# Design review of a minibinder against a DUF1905 domain-containing protein

The target was a DUF1905 domain-containing protein from Actinomycetes.

Target sequence: MDSVHFDAPLELLPWGRNTYTVLYLDDLLEDAVAAAGTRRIEGTIEGVEVNLGVNRADVTPRPFCYVGAALQRRLRATAGDVVTCRLRPADPDHVPLADDVRAALEEAGRLSAFQRRRPAQRRQDLQPIEDAARDATRRSRIEALVRSLAPTDRAP

Starting binder sequence: MEIVSPRWRAVARMRRAASGRMEGDADLTLEEVLTDEEIMEALMFVIAAIRGLRRIVLKLPEGQELSPEFRDLLTRFAAYNGVRLEFERAR

The two are predicted to dock like this:
């Protein structure tokens, strides 16, 4: 499926005592998501590869993606900034794997073990790696992922 | 079905309903005290990641505080997404 291309601001959503930074879905993207029957989108924002969950809440009529501090840092954008989006409904079974993470998993012989995890778990595993601001932190978190794929019940 | 992070874990029990769709319940256990935003983010993730949840039990660690207003907000958010949210304290 081809991506929907649009520009949109990151916006503040007051919700209870907190304020969340969100990206509201373009109408065409919303239609595509509904037709595909998924709650995830993927593609790029400001050229940064993303995979995001689509949320709905009673405080707003529009579906939105949560754009937390880590994602704002990756995008180099904050609330009020207009971002360029190329987004499409995500394949629910496709979890993009960065080249350095794949290489580390292959080198350790853990790639197959990682790929046997469910897609949602793989997304959760990769999130800290993608959120790392420094290369050293990223490498440390990749090593932690690799170690996590040893059987937890069979410590040596 | 299980999704694990250092800070929380979700364990879902899913089955195929007569309609042909997957449905079920989940326990969402907080492994440490989280802020309101962190709890909402976890709930958003689980609801989006596991289609067909009808009920989530949010299991709160010792020392976790939830204001009545935030409990209501979480409950309304879950309900808006078709999920009954219940709360339990861990022992």

All structures and binding effects described here were predicted by computation, and none was measured experimentally.

## The binder's helices and their target contacts

The first candidate, L73E/Y80D, changed binder Leu73, which rested against target Trp15, and binder Tyr80, which lay along the target's Arg56–Asp58 loop. It was predicted to bind more weakly, and the starting design remained the incumbent. The binder adopted a different pose, with Glu73 hydrogen-bonding to target Tyr66 and Asp80 to the backbone of target Arg17 and Asn18. These bonds may have been a poor exchange for the aromatic packing.

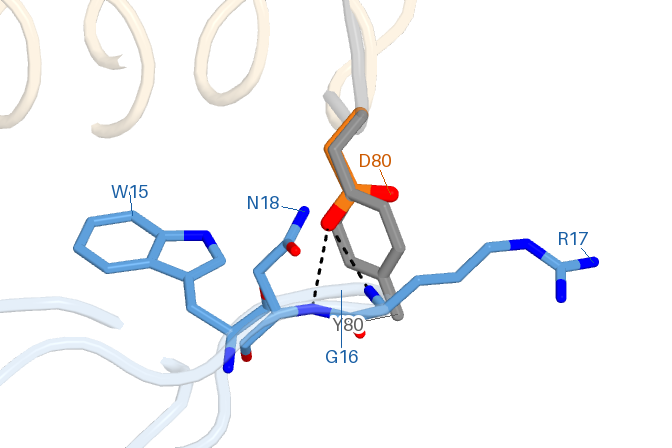
Y80D near target Trp15, Gly16, Arg17 and Asn18, with the old binder laid onto the new pose, the old side chain gray, the new one orange and target residues blue. Here and below, any dashes link polar atoms that lie close in one sampled model; the discussion ignores those that don't recur across predictions.

M40R/F45D altered the binder's first helix, where Met40 touched target Trp15 and Tyr20, and Phe45 touched target Gln124. Predicted affinity decreased sharply, and no reliable pose emerged. Charges were probably unsuitable at these packing positions, though neither substitution was tested alone.

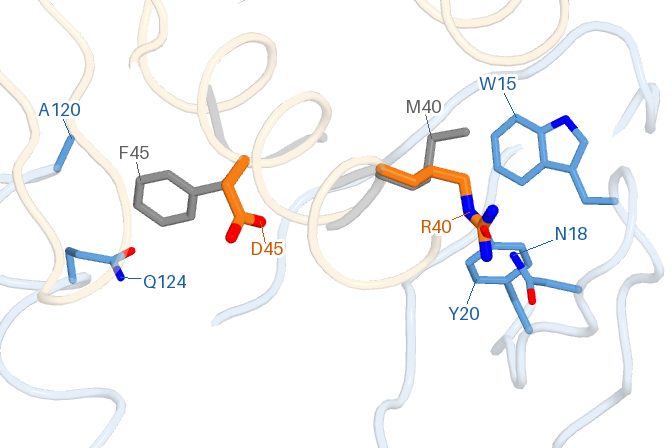
M40R/F45D laid onto the earlier pose, with target Trp15, Asn18, Tyr20, Ala120 and Gln124.

M44A/Y80E replaced binder Met44, nestled among target Trp15, Asn55 and Tyr66, together with the loop-facing Tyr80. The pair was predicted to diminish binding greatly. The binder could not be placed with confidence, plausibly because two large packing surfaces disappeared at once.

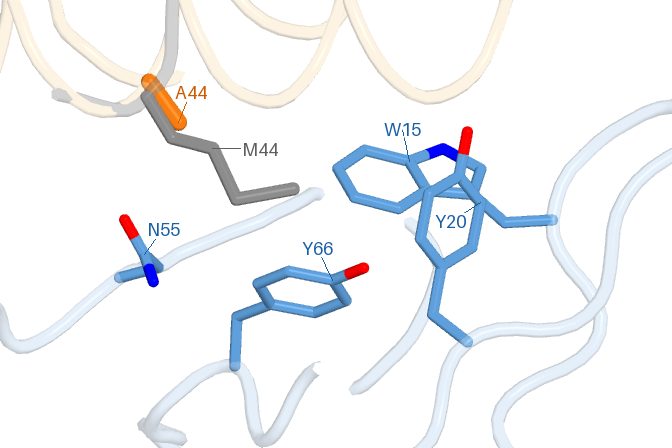
M44A laid onto the earlier pose, with target Trp15, Tyr20, Asn55 and Tyr66.

L73N changed only the binder leucine beside target Trp15. Predicted affinity increased, and this candidate became the incumbent. Asn73 kept the tryptophan contact, while binder Glu69 gained one with target Gly16. A polar side chain may have suited this site beside a target loop better than leucine did.

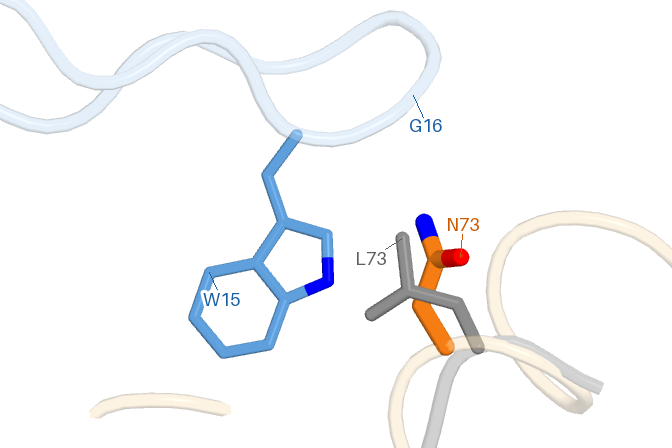
L73N beside target Trp15 and Gly16.

Y80R exchanged the binder tyrosine lying on target Arg56, Ala57 and Asp58 for arginine. The modelled interface deteriorated severely. Arg80 reached the same residues but brought its positive charge close to target Arg56. Repulsion, loss of the aromatic ring or both could explain the result.

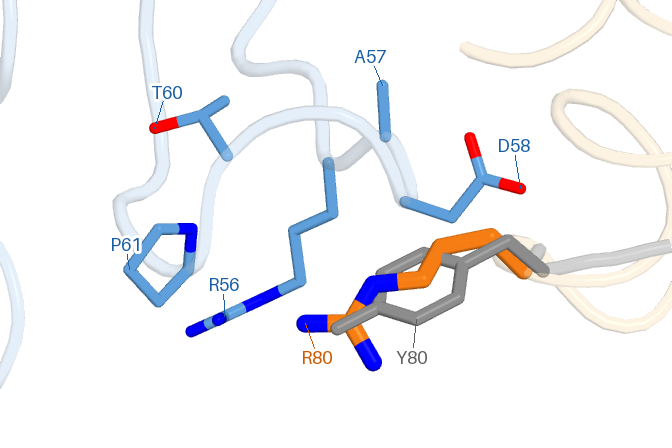
Y80R with target Arg56, Ala57, Asp58, Thr60 and Pro61.

F45I/E69N involved both binder helices. In the incumbent, Phe45 contacted target Ala120, Arg123 and Gln124, and Glu69 contacted target Gly16 and Arg17. Predicted affinity was far lower, with no dependable pose. Isoleucine may have covered the target helix less well than a flat ring, but its effect could not be separated from that of E69N.

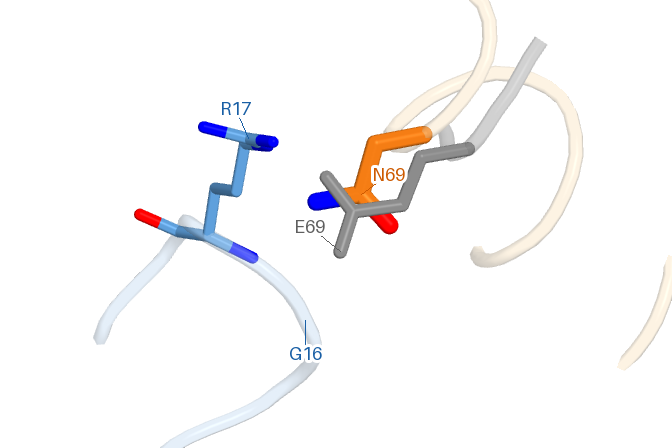
E69N near target Gly16 and Arg17.

E41M/Y80E replaced binder Glu41, which leaned on target Tyr66, and again removed binder Tyr80 from the target's Arg56–Asp58 loop. This candidate was predicted to bind much more weakly, and its placement was uncertain. Every candidate lacking Tyr80 had fared poorly, which suggested that the ring mattered, although E41M may also have contributed.

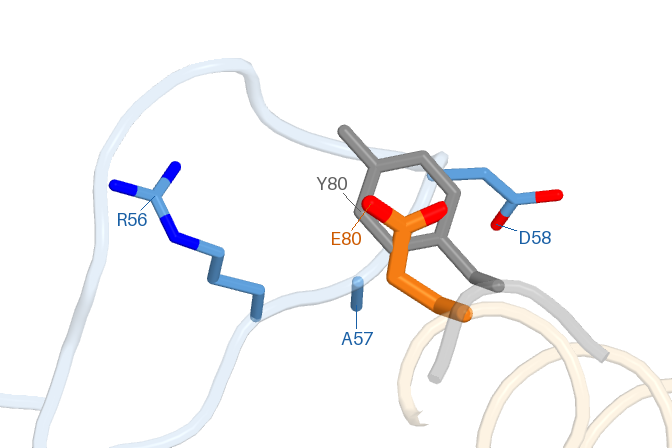
Y80E with target Arg56, Ala57 and Asp58.

## The target's arginines and the Trp15 edge

A49E/N73E introduced glutamates at binder Ala49, which only grazed target Ala120, and Asn73, which sat against target Trp15. The modelled interface improved, and both substitutions were carried forward. Glu49 formed salt bridges with target Arg40 and Arg123, while Glu73 stayed on Trp15. Elsewhere, binder Glu37 gained a hydrogen bond to target Tyr66, and binder Glu69 lost contact with target Gly16. Charge pairing was the likeliest benefit, though no candidate isolated it.

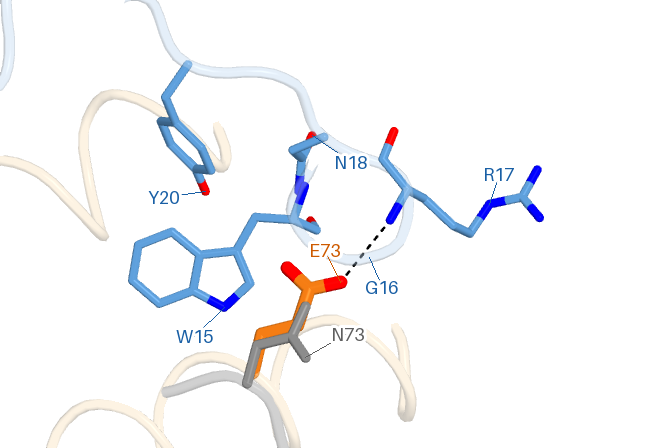
N73E with target Trp15, Gly16, Arg17, Asn18 and Tyr20.

A48Q/E73H changed binder Ala48, in marginal contact with target Arg39, Arg40 and Gly53, and the new Glu73 on target Trp15. Predicted affinity decreased. Gln48 and His73 hydrogen-bonded to the target backbone at Val54 and Trp15, respectively, but binder Met44 lost its packing against Trp15, as did binder Glu37 against target Tyr20. Binder Asp36 also lost a hydrogen bond to target Asn18. These losses may have outweighed the new bonds.

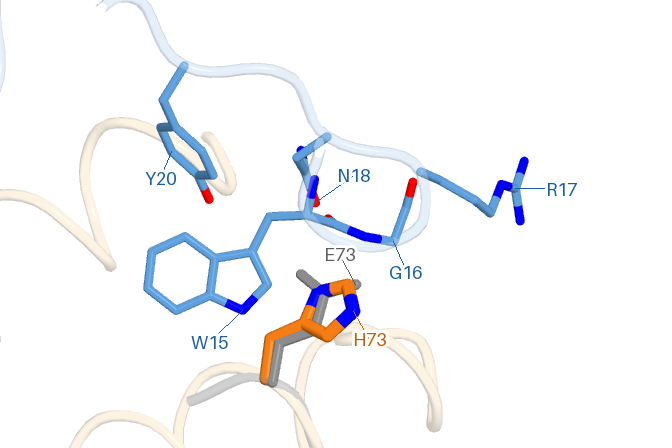
E73H with target Trp15, Gly16, Arg17, Asn18 and Tyr20.

## The interface rim and target Tyr66

E2N removed a charge from the binder's first strand, where Glu2 only brushed target Gln121. Predicted affinity was essentially unchanged, and the incumbent stayed. Asn2 made equally little contact, which probably explained the indifference.

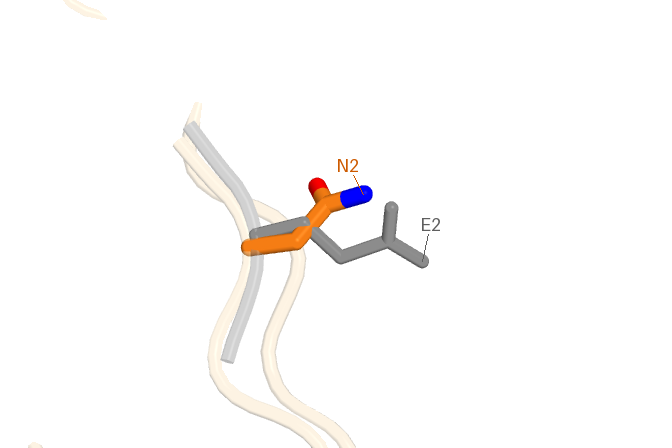
E2N, with no target residue close enough to be drawn.

R51D reversed the charge of a binder loop residue that hydrogen-bonded to the backbone of target Gly37. Predicted binding held about level, so the substitution was not kept. Asp51 lost that bond and scarcely reached target Arg39, while binder Glu41 gained a hydrogen bond to target Gln127. The Gly37 bond appeared dispensable or easily offset.

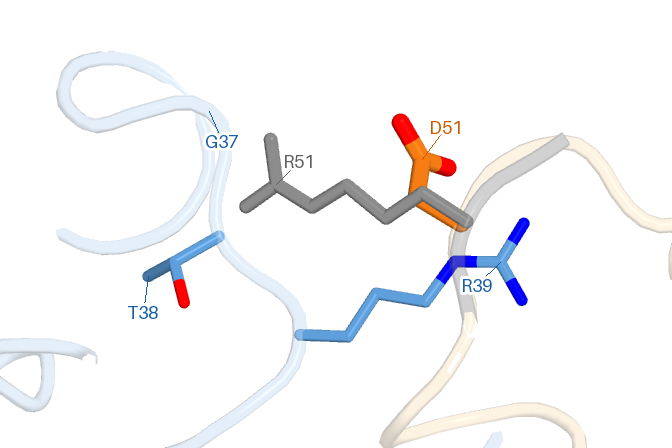
R51D beside target Gly37, Thr38 and Arg39.

E37D shortened binder Glu37, which lay against target Tyr20 and Tyr66 and hydrogen-bonded to the latter. It was predicted to diminish binding sharply. Asp37 still touched Tyr20 but lost both interactions with Tyr66. Since the charge was preserved, the reach of glutamate's extra methylene was probably what mattered.

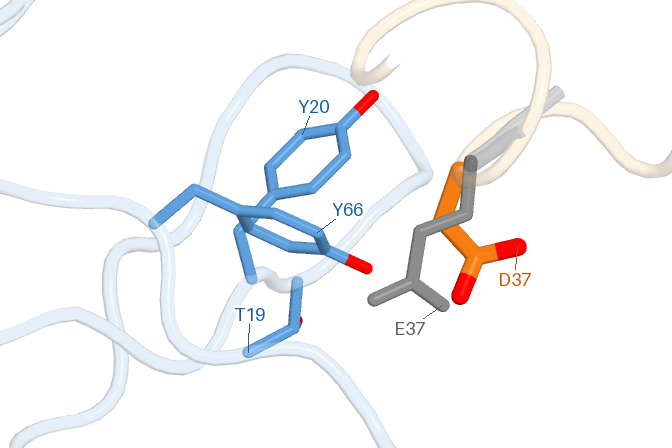
E37D with target Thr19, Tyr20 and Tyr66.

## Around target Arg39 and the Gly53–Asp58 stretch

R51H/N81L replaced two binder residues that hydrogen-bonded to the target backbone, Arg51 at Gly37 and Asn81 at Arg56. Predicted affinity was lower. His51 settled against target Arg39, Leu81 hardly engaged Arg56, and binder Met44 lost contact with target Trp15. Because position 51 had tolerated aspartate, losing the Asn81 bond seemed the likelier cause, but this remained an inference.

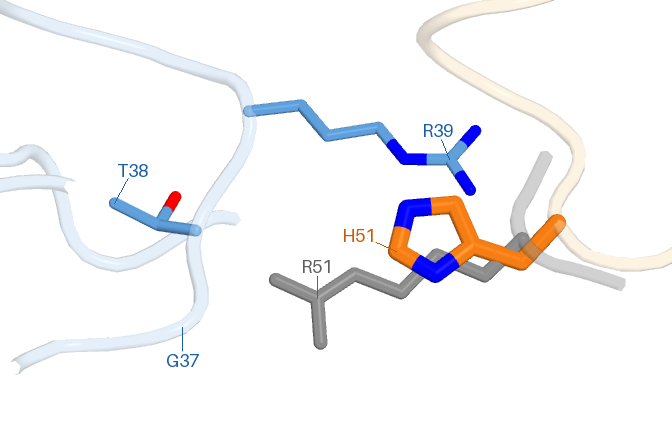
R51H beside target Gly37, Thr38 and Arg39.

R76N replaced the binder arginine that formed a salt bridge with target Asp58. The candidate was predicted to bind about as tightly as the incumbent, which was retained. Asn76 made only glancing contact with Asp58, and binder Arg51 lost its bond to target Gly37. The salt bridge may have added little, as is common when water competes for charged groups.

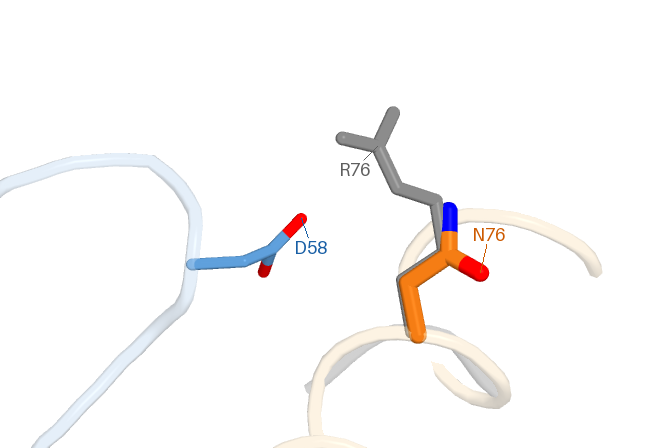
R76N near target Asp58.

A48I enlarged the binder alanine that skimmed target Arg39, Arg40 and Gly53. It was predicted to boost binding and was adopted. Ile48 fitted against Arg39 and Gly53, and binder Phe45 regained contact with target Arg123. The branched hydrocarbon probably filled space beside the glycine, which has no side chain of its own.

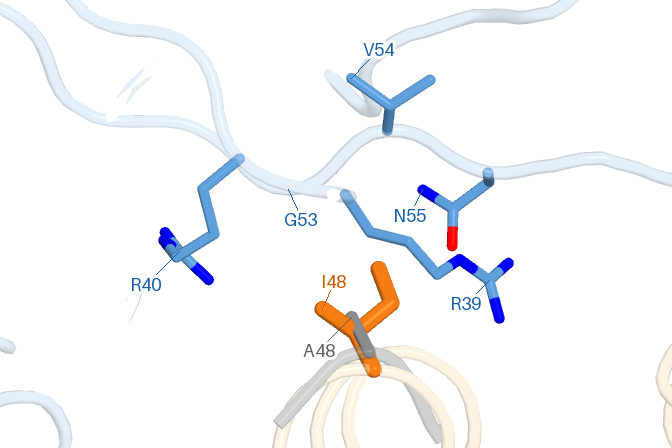
A48I with target Arg39, Arg40, Gly53, Val54 and Asn55.

## The whole interface

The best design carried A48I/A49E/L73E relative to the start and was predicted to bind far more tightly than it, with a confidently modelled interface.

Final binder sequence: MEIVSPRWRAVARMRRAASGRMEGDADLTLEEVLTDEEIMEALMFVIIEIRGLRRIVLKLPEGQELSPEFRDELTRFAAYNGVRLEFERAR

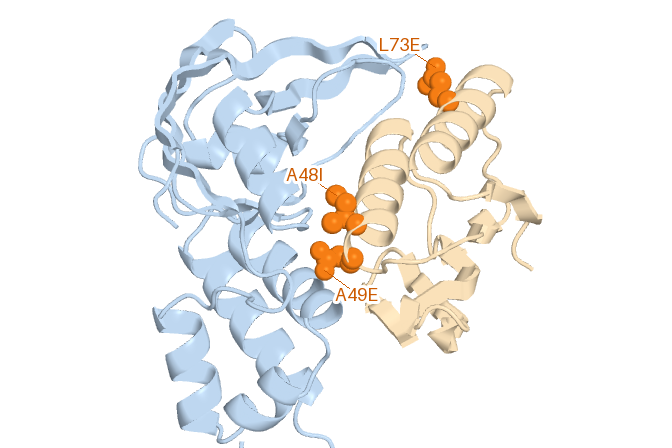
The whole final complex, with the target pale blue, the binder pale orange and side chains that differ from the start as orange spheres.

The predictions favored a first binder helix that combined hydrophobic packing with well-placed acids. Single substitutions supported Glu37, long enough to reach target Tyr66, and a nonpolar Ile48 against target Arg39 and Gly53. Paired substitutions gave less direct support for binder Met40 and Met44 around target Trp15, Phe45 on the target helix bearing Gln124, and Glu49 between target Arg40 and Arg123.

On the binder's second helix, the predictions favored an aromatic Tyr80 along the target's Arg56–Asp58 loop, a polar residue such as asparagine or glutamate at position 73, and probably Asn81 for its hydrogen bond to the target backbone. Binder positions 2, 51 and 76 tolerated the single substitutions tried. The clearest changes to avoid were shortening Glu37 and placing arginine at position 80. Acids at position 80, and charged or smaller replacements for Met40, Met44 and Phe45, also accompanied weaker predicted binding, though always alongside another substitution.